# Fitting a nanobody to a Streptomyces DUF3291 protein

A methionine on a helix marks this site on a DUF3291 domain-containing protein from Streptomyces, and a strand runs nearby. The binder is a nanobody with three binding loops, CDR1 to CDR3. Every structure and effect described here comes from computational prediction, not from measurement.

Target sequence: MRQTIVRSPWQPGPRTGTSDGPALVSVTDFTADTFRQSWSVALAGLRLRRTWPVTPGAIGLWLWADPMRRRSGSVSVWTDEERLGEFIGRSDHVQIMRAHRGRGLLRSTAWESERFDMAGAWAHAHRFITEEHS

Starting nanobody: ELQLVESGGGLVQAGGSLTVSCAASGFTFSNYHMGWSRQAPGKERELVAGIAYAGFTLYADTVKGRFTISRDNAKNTLYLQMNSLKPEDTAMYYCARLLSFSRNGLENAYWGQGTQVTVSG

Co-folded model of the target and the binder:
């Protein structure tokens, strides 16, 4: 069964111009128990997106959704694992995650690229996002 | 440097309970997904349970309802509470630091040496 993934435009972070070297790509995939909670997660993602231009170590971000399946998430790109870790521990991110714990299912993956390739990163992320339970 | 040390394994009767623990060091524990895998003789290693950095959990279908994964970020410790144990649960149980949080989450994992759990009966 084919999934319909809606993707936001690329949101640059402060390090978008330095992406010639190694990068870490992180993908999150949340399936909400209800449509209300799916919408809540999507709104939280949009609020986080507004902070992207000043998020330390961020190269960029896509948000994505499959609204009919109550799924949404992000693809974020970082200069290194430490910068992703600092974002994970950021109070607004922690509060969002805690608010939705127990109200859906989370999947995520991450990988390092020796040389960041925007098209390649999305292709890999899209494969994870659309790779179902098969 | 980076270390995952499992403990708490042993012999237990079918229907019994056991808790295994994993002490983690050398990394910022609270920033990582963690999990438990197991490998029985002659079988492939499988992810038994995972817990995301934000506390989301996942379980293999074979253990859902019987096993509970938890973490204590203040103590850098991962736990697996195993209830209603069956002989089929006999395996070496490994603590894992996970890069991925999914049913196929063993890819690129770092794990310890394991602790043996043996269920008799």
């Amino acid at each position: 069964m084919r999934q319909t993934i809606v993707r936001s435009p690329w949101q640059p972070g402060p390090r978008t111009g330095t992406s010639d070297g190694p990068a870490l790509v992180s993908v999150t995939d949340f399936t909400a128990d209800t449509f209300r909670q799916s919408w809540s997660v999507a709104l939280a993602g949009l609020r986080l997106r507004r902070t992207w231009p000043v998020t330390p170590g961020a190269i960029g971000l896509w948000l994505w959704a499959d609204p009919m399946r109550r799924r949404s998430g992000s693809v974020s790109v970082w200069t290194d694992e430490e910068r992703l870790g600092e974002f994970i521990g950021r109070s607004d991110h922690v509060q969002i995650m805690r608010a939705h714990r127990g109200r859906g299912l989370l999947r995520s993956t991450a990988w390092e690229s020796e040389r960041f390739d925007m098209a390649g990163a999305w292709a890999h992320a899209h494969r994870f996002i659309t790779e179902e339970h098969s | 440097e980076l270390q995952l040390v499992e403990s708490g394994g042993g012999l237990v009767q079918a229907g019994g309970s056991l808790t295994v623990s994993c002490a983690a060091s050398g990394f910022t524990f609270s920033n990582y997904h963690m999990g438990w895998s197991r490998q029985a003789p002659g079988k492939e290693r499988e992810l038994v349970a995972g817990i995301a950095y934000a506390g989301f959990t996942l379980y293999a279908d074979t253990v859902k309802g019987r096993f509970t994964i938890s973490r204590d970020n203040a103590k850098n410790t991962l736990y697996l509470q195993m209830n209603s144990l069956k002989p089929e649960d006999t395996a070496m149980y490994y603590c894992a630091r996970l890069l991925s949080f999914s049913r196929n989450g063993l890819e690129n994992a770092y794990w310890g040496q394991g602790t043996q759990v043996t269920v008799s009966g």

Numbering is sequential along each chain and follows no antibody scheme. Each variant is made from the baseline, the best design so far, and compared with it.

## CDR3 and the target strand

Problem: Binder L99 rests against target A110. What does L99V do?

Solution: The variant ranks far lower and has no reliable pose. Valine is shorter and branches nearer the backbone, so it may fail to reach A110.

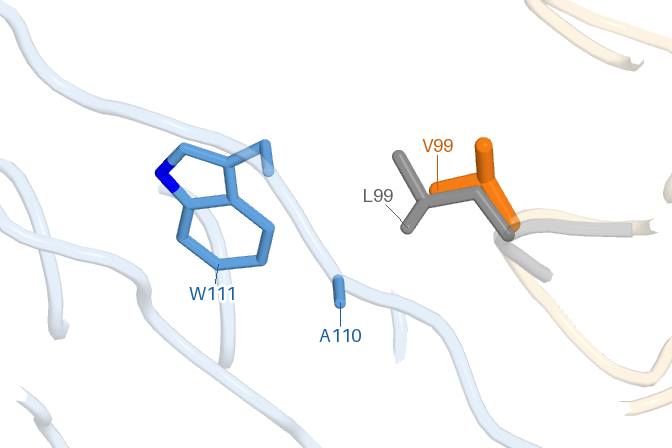
L99V laid onto the baseline pose near target A110 and W111, with the old side chain gray, the new one orange and target residues blue. Each close-up shows one of several predicted models, with close polar atoms joined by dashes; a bond that most other predictions lack is treated as absent in the text.

Problem: Binder G105 and L106 make no lasting target contact. What follows from G105A with L106G?

Solution: The ranking is about the same, and the baseline stays. Neither new residue engages the target, which probably explains the tolerance.

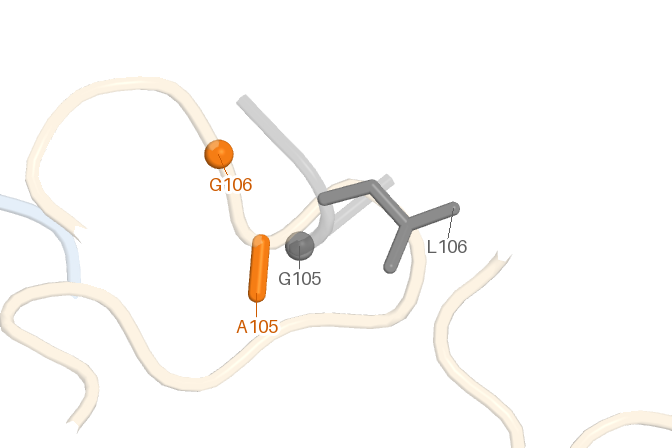
Binder substitutions G105A and L106G, with no target residue near enough to draw.

## The loops around the target helices

Problem: Binder A52 just grazes target L106. How does A52L fare?

Solution: It is predicted to destabilize the complex severely, and no dependable pose emerges. There may be too little room for leucine's three extra carbons.

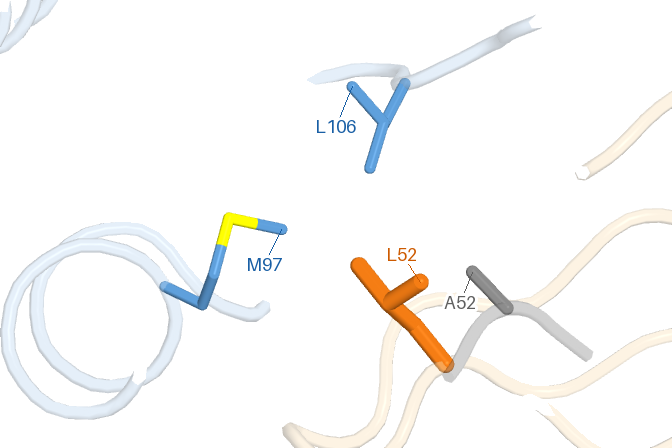
A52L with target M97 and L106.

Problem: Binder Y32 lies against target E81 and hydrogen-bonds to it, while binder G55 brushes target R101. What happens with Y32D and G55A?

Solution: The modelled interaction gets much weaker, and the binder's placement becomes uncertain. Aspartate could repel the similarly charged E81, but the two substitutions are not separated.

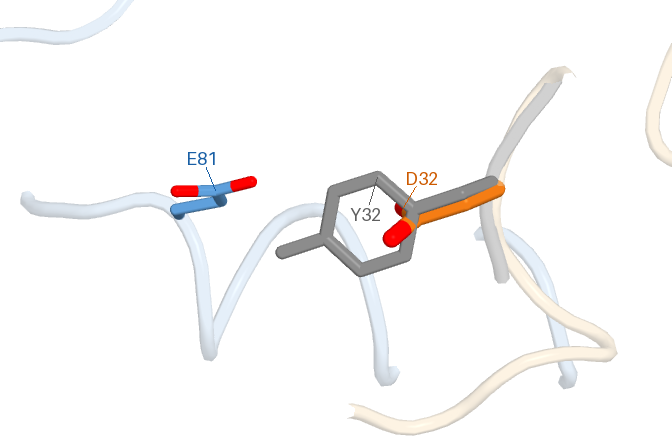
Y32D laid onto the baseline pose beside target E81.

Problem: Binder N31 touches target G85 and hydrogen-bonds to its backbone; binder S102 meets target R107 and F128. What do N31F and S102Y do together?

Solution: The pair ranks far higher and becomes the baseline. F31 loses the hydrogen bond but covers target G85, E86 and G89, while Y102 keeps serine's partners. Either ring could bury more surface, so this variant alone cannot assign the credit.

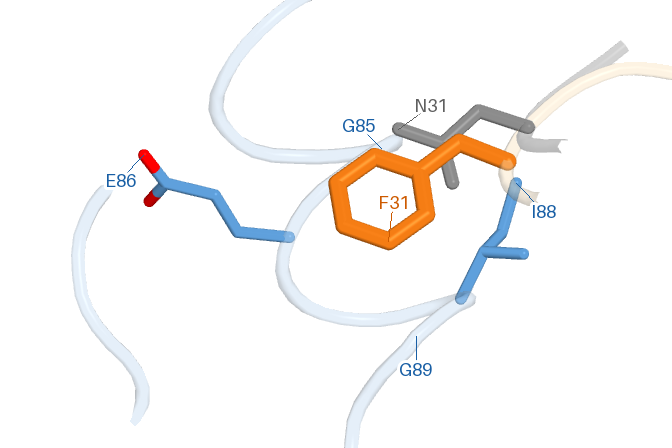
N31F with target G85, E86, I88 and G89.

## The strand and the neighboring pocket

Problem: Binder S100 touches and hydrogen-bonds to target T109, and binder Y102 lies against target R107 and F128. What is the effect of S100T with Y102G?

Solution: The pair is expected to hurt badly. T100 preserves serine's contacts, whereas G102 loses steady contact with the target. The missing ring is a plausible cause, though threonine may contribute.

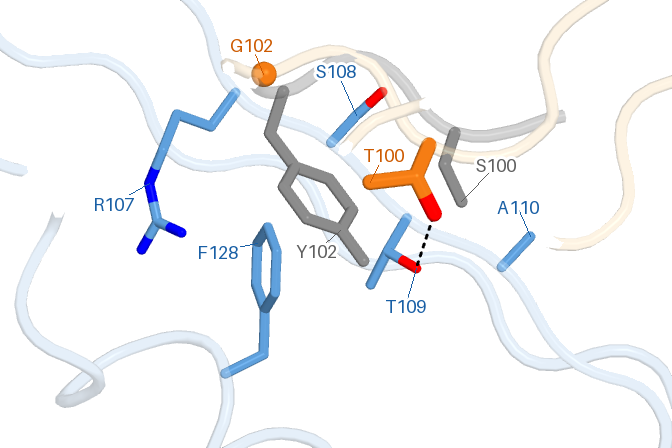
S100T and Y102G with target R107, S108, T109, A110 and F128.

Problem: Binder F56, in CDR2, sits among target F30, M97, H100, R101 and L106. What does adding a hydroxyl through F56Y do?

Solution: It is predicted to stabilize the complex and is carried forward. Y56 keeps those neighbors and adds hydrogen bonds to the backbone of M97, H100 and R101. Tyrosine appears to suit a pocket that offers both greasy side chains and polar backbone groups.

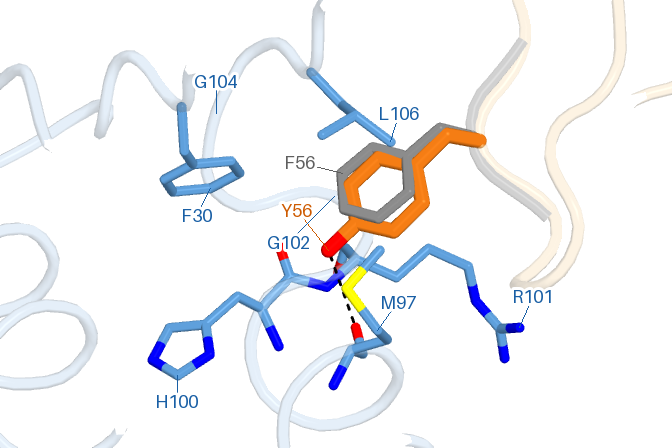
F56Y with target F30, M97, H100, R101 and L106.

Problem: Binder F101 contacts target L106 and pairs backbone to backbone with target S108. Binder Y102 meets target R107 and F128. How do F101Y and Y102D fare?

Solution: This variant ranks far lower, with no trustworthy pose. Both substitutions add polarity beside hydrophobic target residues, and either might be costly.

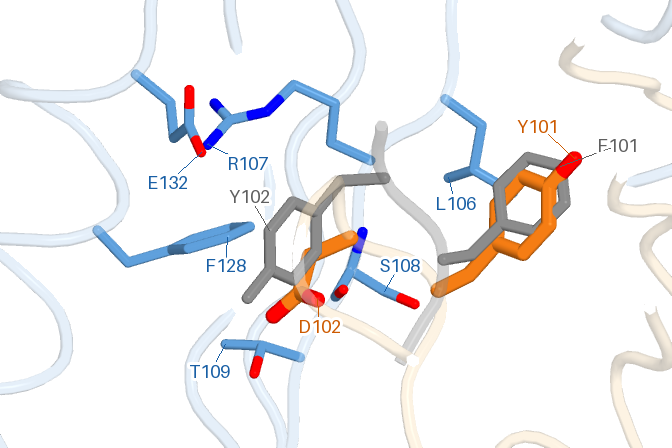
F101Y and Y102D laid onto the baseline pose near target L106, R107, S108 and F128.

Problem: Binder S100 hydrogen-bonds to target T109. What comes of S100L?

Solution: The modelled interaction gets far weaker, and the pose is unresolved. Leucine's side chain cannot form that bond, and its bulk may crowd the strand.

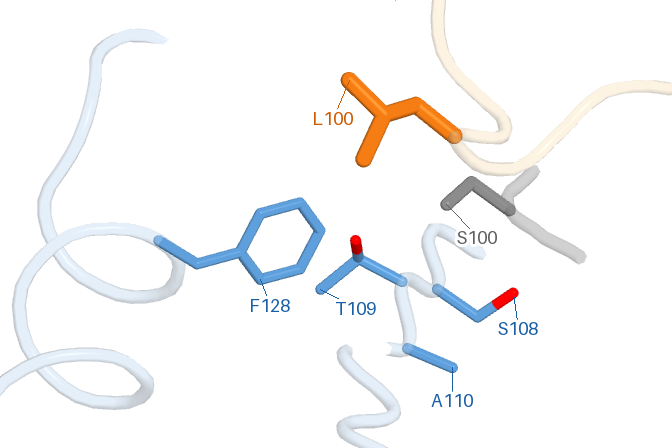
S100L with target S108, T109, A110 and F128.

Problem: Binder Y102 leans on target R107 and F128. What does Y102D do alone?

Solution: A large destabilization is predicted, without a reliable pose. An aromatic ring can lie against both arginine and phenylalanine, and the small, charged aspartate probably cannot replace that surface.

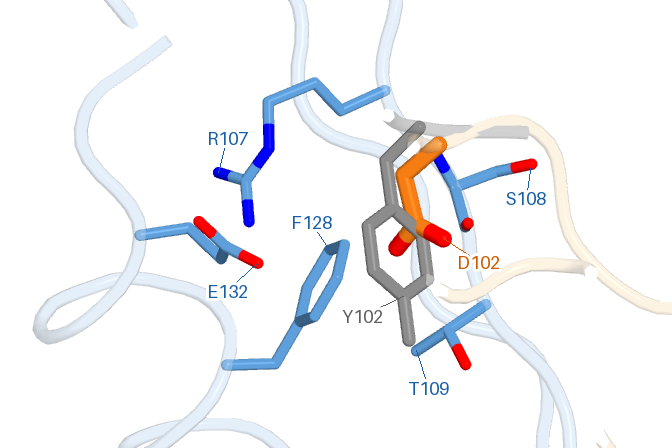
Y102D laid onto the baseline pose near target R107, F128 and E132.

## Helix contacts on either side of the strand

Problem: Binder F31 covers target G85, E86 and G89, and binder Y102 contacts target R107 and F128. What if F31N accompanies Y102D?

Solution: The result ranks far lower. N31 regains its bond to the G85 backbone. D102 touches F128 and forms a salt bridge with R107, but sits near the negative target E131, which may offset the attraction. Hydrogen bonds from binder Y56 to target H100 and binder E107 to target T109 also disappear.

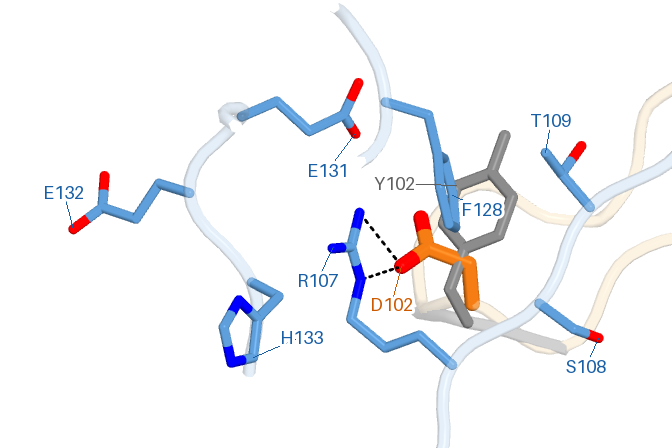
Y102D with target R107, F128, E131 and E132.

Problem: With binder F31 still on target G85, E86 and G89, what does F31N do by itself?

Solution: The ranking is essentially unchanged, and the baseline keeps F31. Asparagine touches G85 and bonds to its backbone, apparently an even trade for the ring. This suggests that S102Y supplies most of the gain from its earlier pairing with N31F.

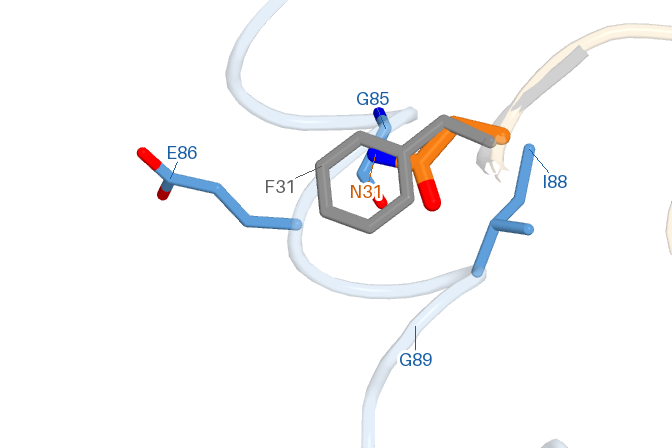
F31N with target G85, E86, I88 and G89.

## The M97 pocket and the R107 patch

Problem: Binder Y56 fills the pocket and bonds to the backbone of target M97, H100 and R101, while binder Y102 covers target R107 and F128. What do Y56F and Y102D do?

Solution: Together they are expected to hurt greatly. F56 keeps the packing without the hydrogen bonds. D102 forms a salt bridge with R107 but leaves F128, and binder E107 loses its bond to target T109. Given the single substitutions, both changes probably contribute.

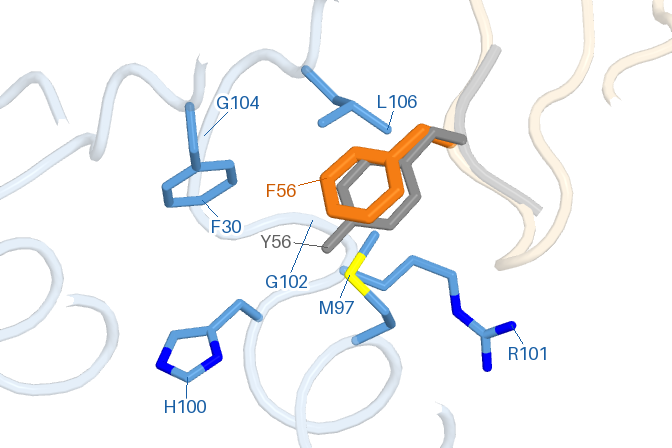
Y56F with target F30, M97, H100, R101 and L106.

Problem: Binder Y56 reaches target F30, M97, H100, R101 and L106. How does another polar ring, Y56H, compare?

Solution: It makes the modelled interaction much weaker. H56 retains only the L106 contact. Histidine is probably too short to fill the pocket and reach the backbone groups.

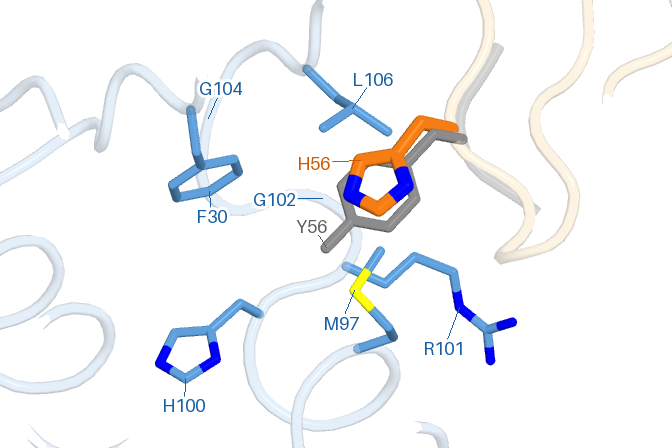
Y56H with target F30, M97, H100, R101 and L106.

Problem: Binder S100 bonds to target T109, and binder Y102 rests on target R107 and F128. What about S100T with Y102D?

Solution: The variant ranks lower. T100 keeps the bond, and D102 touches R107 and forms a salt bridge with it, but loses F128. Binder L99 leaves target A110, and binder E107 no longer bonds to T109. Losing the ring likely matters, though the contacts do not explain why the drop is milder than with Y102D alone.

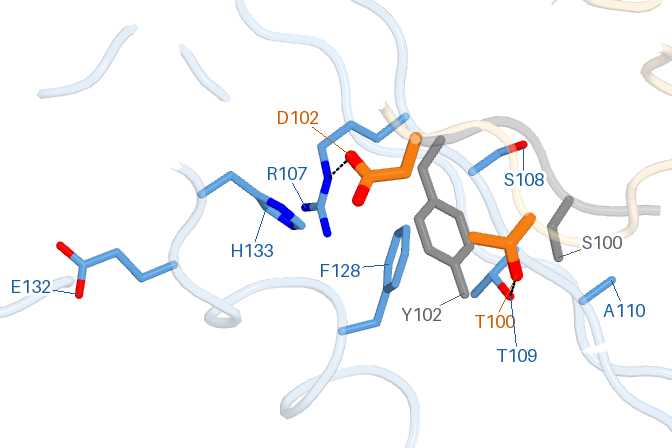
S100T and Y102D with target R107, T109, A110 and F128.

## The rim of the site

Problem: Binder F31 lies over target G85, E86 and G89, and binder G55 only skims target R101. What results from F31N with G55W?

Solution: The pair is predicted to stabilize the complex and becomes the baseline. N31 touches G85, while W55 spreads across target V94, M97, R98 and R101. Binder Y53 trades target H93 for V94, binder A54 leaves M97, and binder H33 loses its bond to target S108. Since F31N alone is neutral, the gain likely comes from tryptophan's broad ring covering the helix.

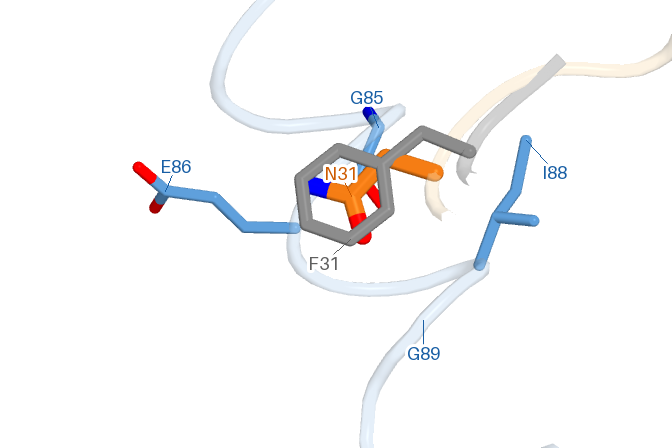
F31N with target G85, E86, I88 and G89.

Problem: Binder Y102 now contacts target R107, F128 and H133, and binder E107 hydrogen-bonds to target T109. How do Y102W and E107A fare?

Solution: They rank far lower. W102 keeps the same partners, but A107 makes no lasting contact. Binder W55 leaves target M97, and binder Y56 loses its bond to target R101, although binder Y53 regains target H93 and binder S100 bonds to the backbone of target A110. The missing glutamate, the larger ring or both may be responsible.

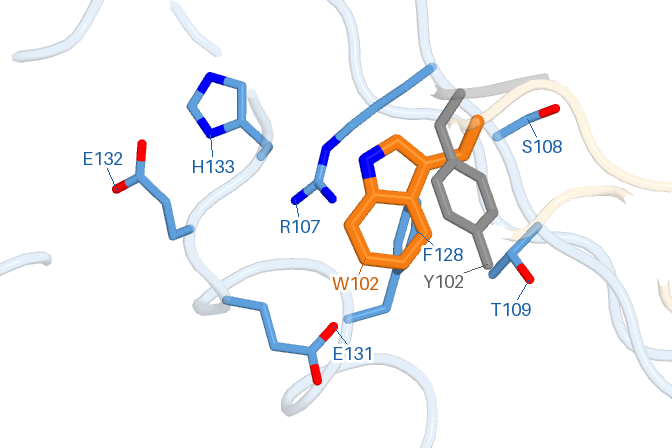
Y102W with target R107, T109, F128 and H133.

Problem: Binder N31 touches target G85, and binder L99 now meets target E81 and A110. What do N31L and L99T do?

Solution: The modelled interaction gets weaker. L31 contacts target G85 and I88, while T99 keeps only A110. Binder H33 and A54 recover their earlier contacts, but binder Y53 and W55 lose target V94, and W55 also loses target M97. A shorter residue at 99 may be the cause, as with valine, but this variant does not isolate it.

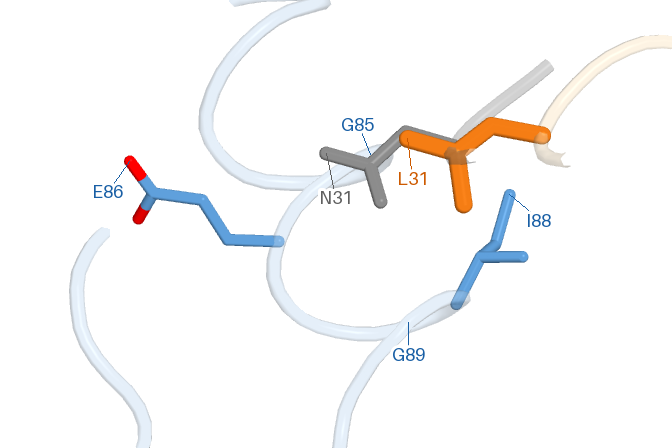
N31L with target G85, E86, I88 and G89.

## What this target wants from a binder

The best design carries G55W, F56Y and S102Y. It ranks far higher than the start, and its interface is predicted with confidence.

Final sequence: ELQLVESGGGLVQAGGSLTVSCAASGFTFSNYHMGWSRQAPGKERELVAGIAYAWYTLYADTVKGRFTISRDNAKNTLYLQMNSLKPEDTAMYYCARLLSFYRNGLENAYWGQGTQVTVSG

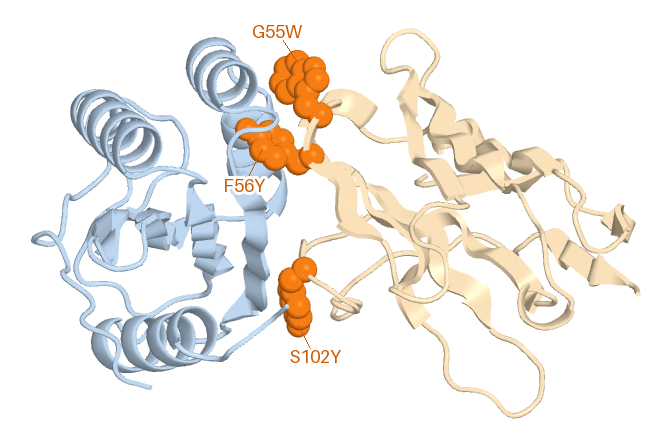
The whole final complex, with the target pale blue, the binder pale orange and side chains that differ from the start as orange spheres.

The predictions favor aromatic side chains at three binder positions. Tyrosine at 102 covers target R107 and F128. Tyrosine at 56 fills the pocket beside target M97 and bonds to the surrounding backbone. Tryptophan at 55 lies along the helix carrying target V94 and R98.

Around these, the favored binder keeps a small alanine at 52, leucine's reach at 99 and a small hydrogen-bonding residue at 100. It also retains Y32, F101 and E107, although these are changed only alongside other substitutions. Binder position 31 accepts asparagine or phenylalanine, and positions 105 and 106 appear tolerant.

The predictions disfavor leucine at binder positions 52 and 100, valine at 99 and histidine at 56. They also disfavor aspartate at 102, where every variant carrying it ranks lower, even when it forms a salt bridge with target R107.